# Shaping a minibinder against an ABM domain

The binder covers a patch formed by two helices and the neighbouring loops of an ABM domain-containing protein from Actinomycetota. The patch mixes nonpolar side chains, among them phenylalanines and prolines, with polar and acidic ones.

Target sequence: MHAVVFQVDLKEGQEEKQVREELDQLIGFVETLPGFVRGTWVNDGRRGLSLVFFESEEAARNVAAGASMPPDSTVTLRSVDVYEVWGEAPR

Starting 90-residue minibinder: MELINSESTSFEKEDETFTVFLYVYKDDDGKYYLVIYREDEDGNVYKVAVFEFDTLKTAKTIQRWHSYFPPALADQEFDFKNPKKAKLKQ

Predicted complex (target, then binder):
Amino acid sequence: MHAVVFQVDLKEGQEEKQVREELDQLIGFVETLPGFVRGTWVNDGRRGLSLVFFESEEAARNVAAGASMPPDSTVTLRSVDVYEVWGEAPR
Amino acid sequence: MELINSESTSFEKEDETFTVFLYVYKDDDGKYYLVIYREDEDGNVYKVAVFEFDTLKTAKTIQRWHSYFPPALADQEFDFKNPKKAKLKQ
Repeated sequence: MHAVVFQVDLKEGQEEKQVREELDQLIGFVETLPGFVRGTWVNDGRRGLSLVFFESEEAARNVAAGASMPPDSTVTLRSVDVYEVWGEAPR
Repeated sequence: MELINSESTSFEKEDETFTVFLYVYKDDDGKYYLVIYREDEDGNVYKVAVFEFDTLKTAKTIQRWHSYFPPALADQEFDFKNPKKAKLKQ
């Protein structure tokens, strides 16, 4: 199992409602991806971080390789990184 | 089926260029489908995904996001008898 870690900055002047609406679209899209297992999206009101879990390294790296945001997105994509899952709880 | 919308995008993987075609269809029962094809450099075309939606808005939303993440479907093979379902959260 591998995780794709996305880090984003919220663009200046974006309302929480608009950010959450875009996030709901993105979650719906991520659920269609091959090998998707689960995801967690966290935000402190200024920066967002997500862990999106995939069954295989190949599935995770395919997502990370071409990741981009629409120009009118509420966030700026700062980084996309792939990690192997070494543990989780609860099991 | 009636073709409602089409888009295409390209991406590179390991020095090879792929083209992804994304089609939204409406059937006679009012259901919507997003059908995604991949074409390799040799011109071989693979149907890599079919999604079913209740609304055009959802179908176009998922189509748009797939156009920004084209490598995510690079190695998927499609089971055209069992389309995946997708919906947006409220």

All structures and binding effects here are computed rather than measured, and they may be mistaken. Each candidate carries one or two binder mutations and is compared with the current lead, initially the starting design.

## 1. F51Y

F51Y scores below the current lead. Binder F51, on the fourth strand, rests against target T32. Tyrosine adds a hydroxyl that may be hard to accommodate there, but the candidate has no reliable pose in which to check this.

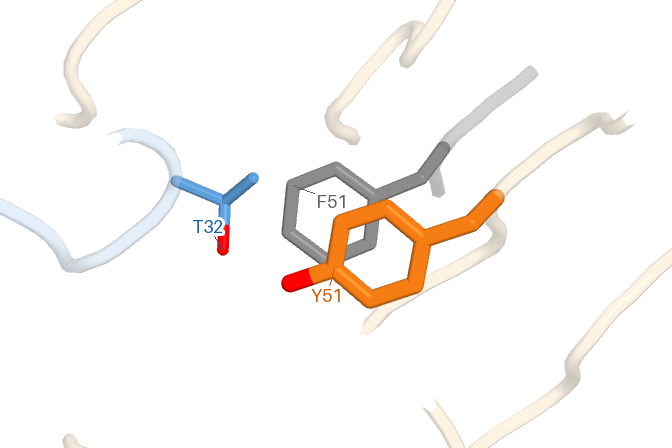
F51Y beside target T32, with the old side chain gray, the new one orange and target residues blue. These views use one predicted model apiece and draw its polar contacts as dashes; only those that persist from model to model count as bonds in the text.

## 2. W65V

Valine at position 65 lowers the score. W65, on the binder's helix, touches target E22, Q25, L26, F29, M69 and P70. A small branched side chain probably cannot span that surface, and the model no longer places the binder with confidence.

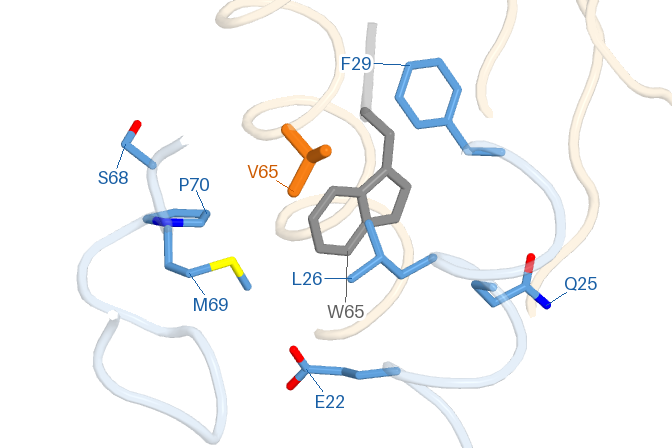
W65V with target residues including L26, F29 and M69.

## 3. F69L

This candidate, F69L, comes in below the lead. F69 extends from a binder loop to target F6, F29 and A67. Leucine stays hydrophobic but lacks the flat ring, which plausibly suits the two target phenylalanines. The resulting pose is uncertain.

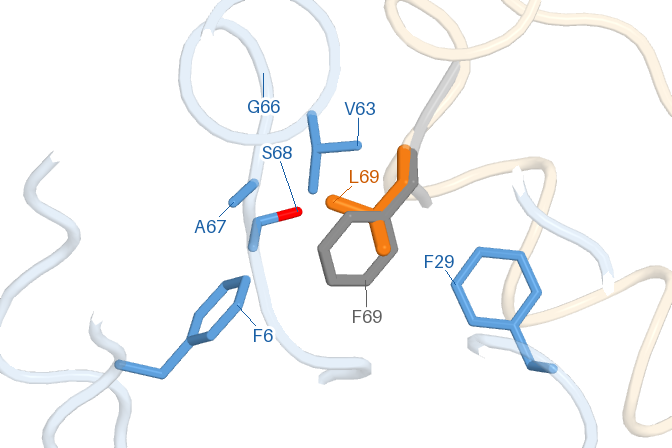
F69L near target F6, F29 and A67.

## 4. Y68Q and F69W

Together, Y68Q and F69W score about level with the lead, which stays in place. Binder Y68 lies against target M69, P70 and P71 and hydrogen-bonds to target S68. Glutamine removes that ring while tryptophan enlarges its neighbour. With no dependable pose, we cannot tell whether both are tolerated or one offsets the other.

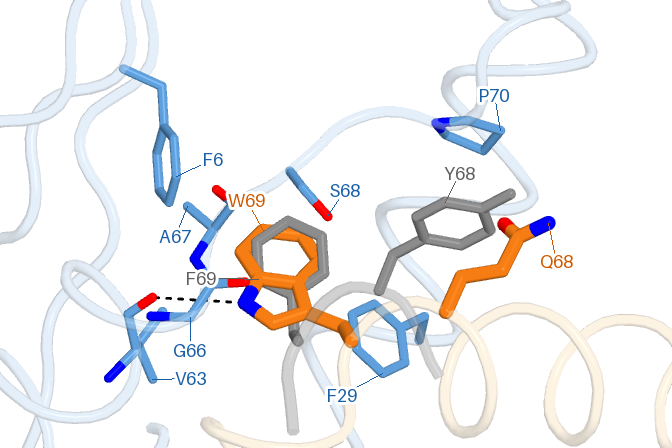
Y68Q and F69W with target residues including F6, F29, S68 and P70.

## 5. N82E

N82E scores above the lead and replaces it. Neither side chain at this loop position keeps steady contact with the target. Elsewhere, binder D75 gains packing against target E58, and binder P71 loses target G66. These shifts do not clearly explain the gain.

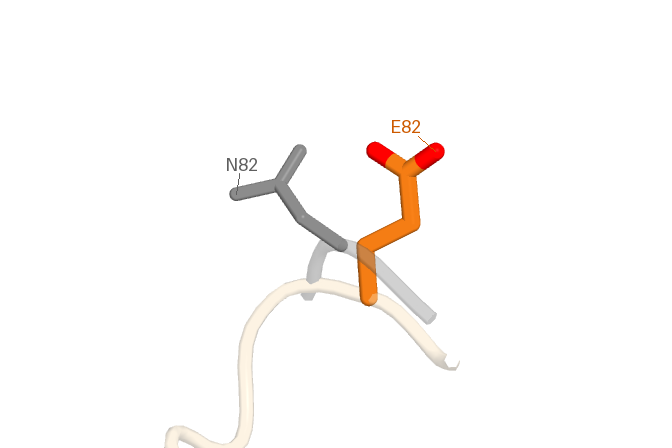
N82E, with no target residue close enough to be drawn.

## 6. I62H

With I62H, the score falls far below the lead's. I62, on the binder's helix, leans on target F29. Histidine substitutes a polar ring for a branched hydrocarbon, which may disturb packing in this version of the binder. No trustworthy pose emerges.

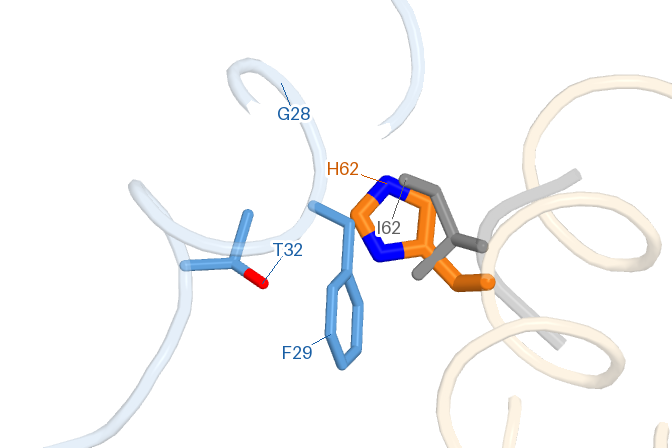
I62H near target G28, F29 and T32.

## 7. A72G

A72G also lands far below the lead. Binder A72 touches target V63 and makes a backbone hydrogen bond with target N62. Glycine removes the methyl group and frees the backbone, so it could weaken both contacts, although the new pose is unresolved.

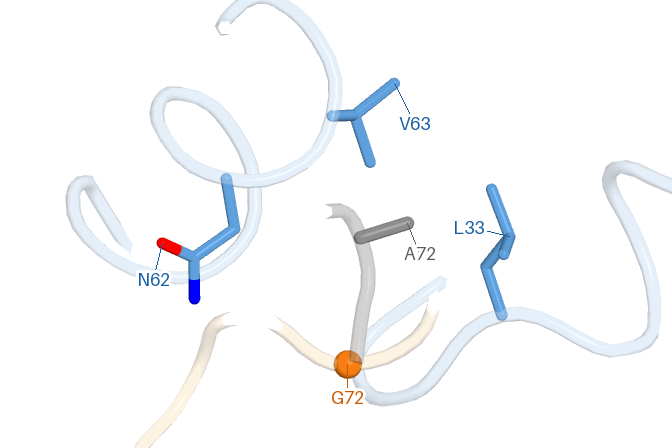
A72G, laid onto the earlier design's pose, with target L33, N62 and V63.

## 8. L73F and Q76E

The pairing of L73F and Q76E scores below the lead. Both original loop residues sit against target P34. F73 keeps that contact, but E76 has no steady partner. Binder P71 also loses target A65, and binder A72 loses target N62 and V63. The loop appears to be less well seated, and either mutation could be responsible.

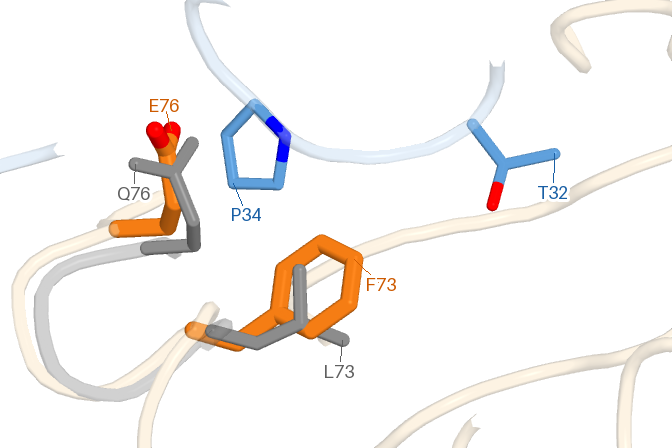
L73F and Q76E beside target T32 and P34.

## 9. T61I

T61I drops the score below the lead's. Isoleucine, like threonine, packs from the binder's helix onto target Q25. However, binder R64 loses its packing with target P70, binder W65 with target Q25, and binder Y68 with target S68. The extra bulk may nudge the helix in this setting.

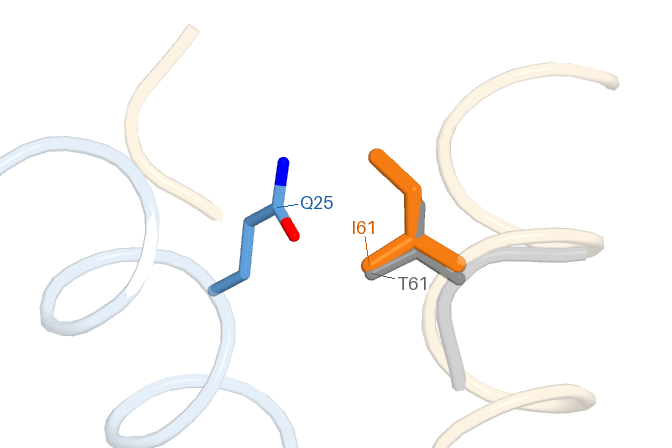
T61I beside target Q25.

## 10. Y68V

Changing Y68 to valine puts the score far below the lead's. The tyrosine lies along target S68, M69, P70 and P71, with backbone hydrogen bonding to S68. Aromatic rings stack well on prolines, whereas valine is short and a poor helix former. Either drawback might contribute, but the pose is too uncertain to tell.

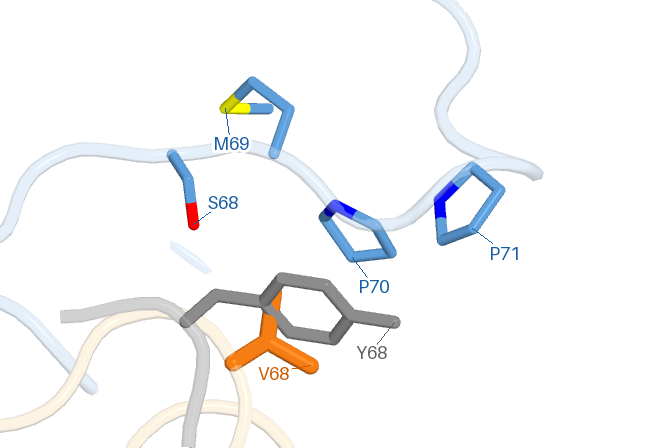
Y68V along target S68, M69, P70 and P71.

## 11. A74K and L88V

A74K with L88V scores far below the lead. Binder A74 only grazes target N62, and binder L88 brushes target Q25 and G28. One loop site gains a long, charged side chain and the other a shorter one. Such light contacts do not explain the drop, and the model offers no firm placement.

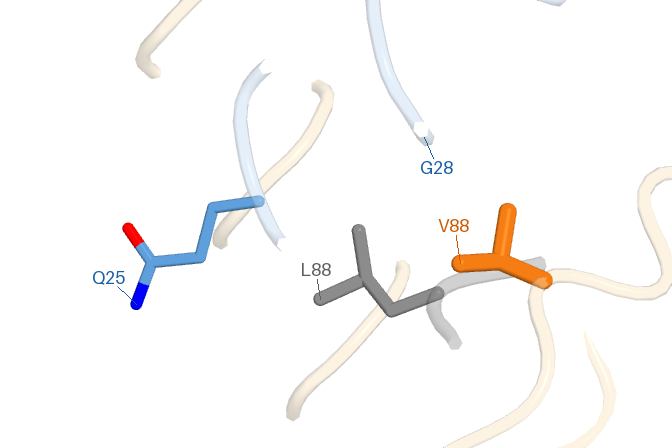
L88V near target Q25 and G28.

## 12. W65L

W65L finishes far below the lead, without a credible pose. Leucine is larger than valine but still lacks the broad ring that bridges the target's helix, at L26 and F29, and its loop, at M69 and P70. Hydrophobicity alone seems insufficient.

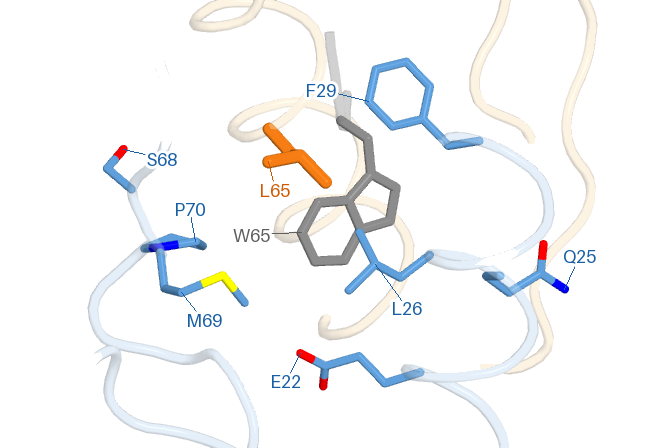
W65L among target residues including L26, F29, M69 and P70.

## 13. W65R and Q90T

Combining W65R with Q90T gives a score far below the lead's, and no convincing pose. Arginine has reach, but brings charge to the largely nonpolar site that tryptophan fills. Binder Q90 only skims target D24. Losing W65 is the likelier cause, though the two mutations are not separated.

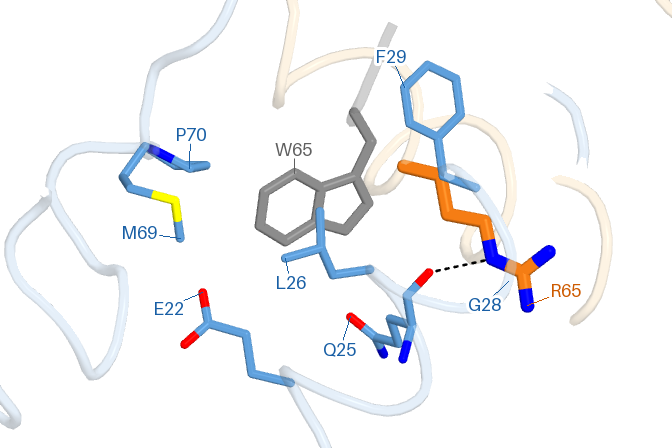
W65R with target residues including E22, L26, F29 and M69.

## 14. D75Y

D75Y scores below the lead. Binder D75 sits against target E58, a like charge, but also hydrogen-bonds to target N62. Tyrosine gives up both contacts and rests on target P34. Binder L73 loses P34, binder W65 loses target Q25, and binder H66 loses its hydrogen bond to target T32. Relieving the repulsion apparently does not repay these losses.

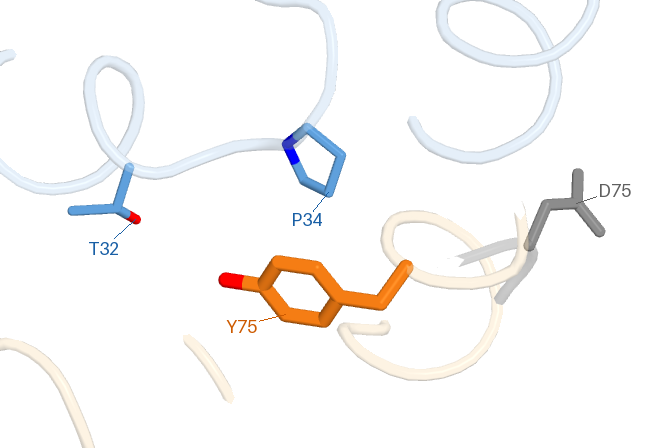
D75Y near target T32 and P34, with the old binder laid onto the new pose.

## 15. F69I

The score for F69I is far below the lead's, and its placement is doubtful. Like leucine, isoleucine offers no aromatic face to target F6 and F29. Its branching close to the backbone may also fit the binder's loop poorly.

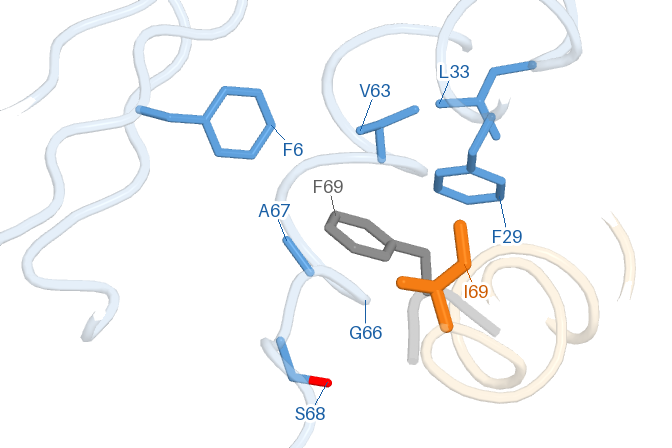
F69I with target residues including F6, F29 and A67.

## 16. P70G

P70G scores far below the lead. Binder P70 makes only glancing contact with target G66, so its value may lie in stiffening the loop directly after F69. Glycine would remove that restraint, though no reliable pose confirms this.

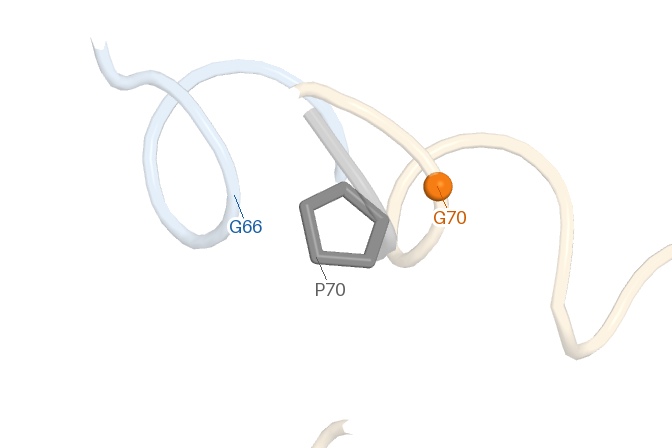
Binder P70G beside target G66.

## 17. P71G

P71G scores above the lead and is carried forward with N82E. Binder P71 rests on target A65, whereas glycine only lightly touches target N62, V63 and A65. Binder K13 gains a salt bridge with target E58, binder F69 reaches target L26, and binder P70 settles on target G66.

In exchange, binder F51 and H66 lose their packing and hydrogen bond, respectively, with target T32, and binder Y68 loses one hydrogen bond to target S68. Flexibility here may let the neighbouring residues seat more closely.

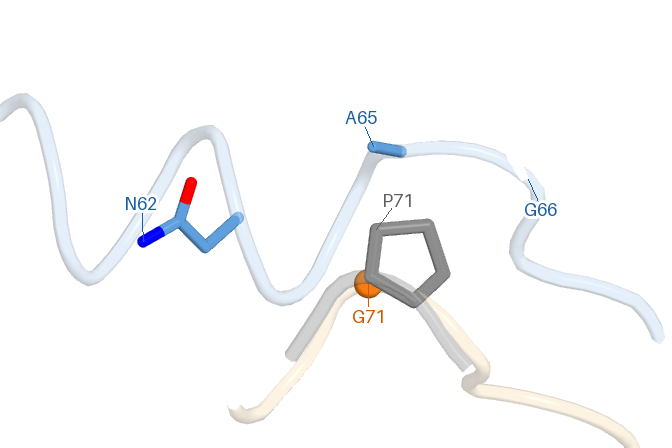
Binder P71G near target N62, A65 and G66.

## 18. R64M and F69S

R64M and F69S together score below the lead. Methionine keeps the arginine's packing on target P70 but cannot form its salt bridge with target D72. Serine still touches target F29 and hydrogen-bonds to the backbone of target V63, but abandons target F6, L26 and A67. Both losses could matter.

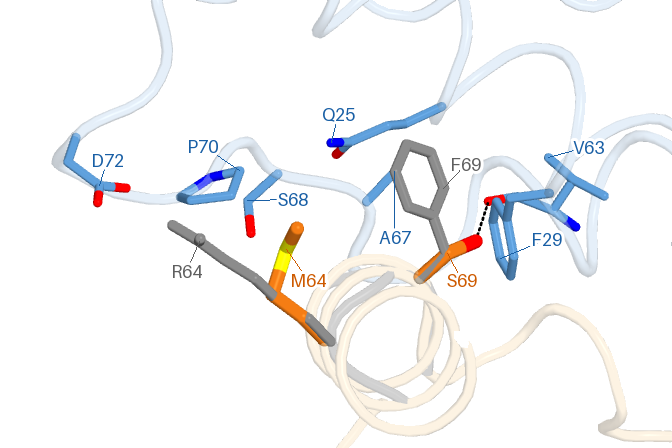
R64M and F69S with target residues including F29, V63, P70 and D72.

## 19. T61I and I62H

T61I with I62H scores above the lead and takes its place. I61 stays against target Q25, while H62 only brushes target G28, F29 and T32. Binder G71 gains a backbone hydrogen bond with target A65, and binder A72 packs against target V63.

Each mutation scored lower alone, but that was before P71G. The reversal could reflect the pairing, the changed loop, or both.

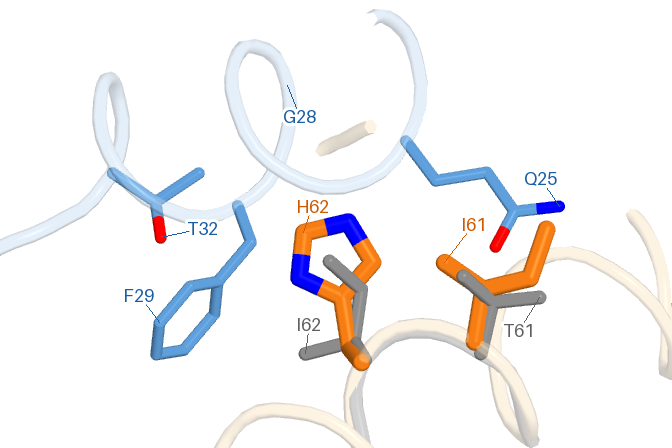
T61I and I62H near target Q25, G28, F29 and T32.

## The final design

The best design carries T61I, I62H, P71G and N82E. It scores far above the start, and its interface is predicted with confidence.

Final sequence: MELINSESTSFEKEDETFTVFLYVYKDDDGKYYLVIYREDEDGNVYKVAVFEFDTLKTAKIHQRWHSYFPGALADQEFDFKEPKKAKLKQ

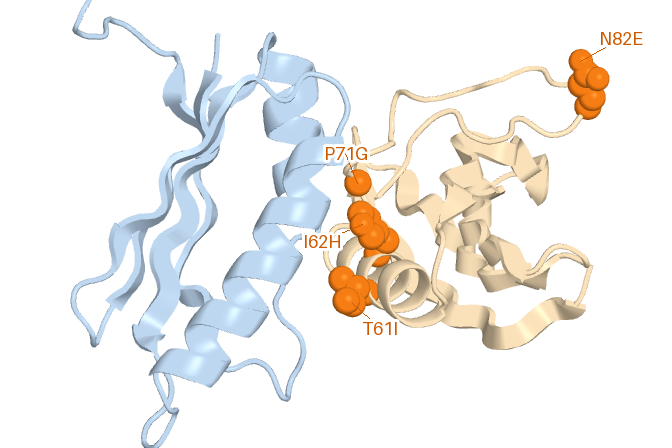
The whole final complex, with the target pale blue, the binder pale orange and side chains that differ from the start as orange spheres.

## What this target wants

The predictions favor an aromatic core on the binder: W65 spanning target L26, F29, M69 and P70, Y68 along target S68 to P71, and F69 against target F6, L26 and F29. Aliphatic replacements score lower at all three positions, although Q68 with W69 holds level in an uncertain pose. At the edge, binder R64 supplies a positive charge for target D72.

In the following binder loop, they favor rigid P70, flexible G71 and small A72, with the last two bonding to the target's backbone. Binder L73 and Q76 cover target P34, and binder D75 hydrogen-bonds to target N62 despite the acid nearby. Binder E82 is favored for reasons the contacts leave unclear, and I61 and H62 only as a pair alongside G71.

For predicted binding, avoid swapping the core rings for aliphatic side chains, placing glycine at binder position 70 or 72, or putting tyrosine at binder position 51 or 75.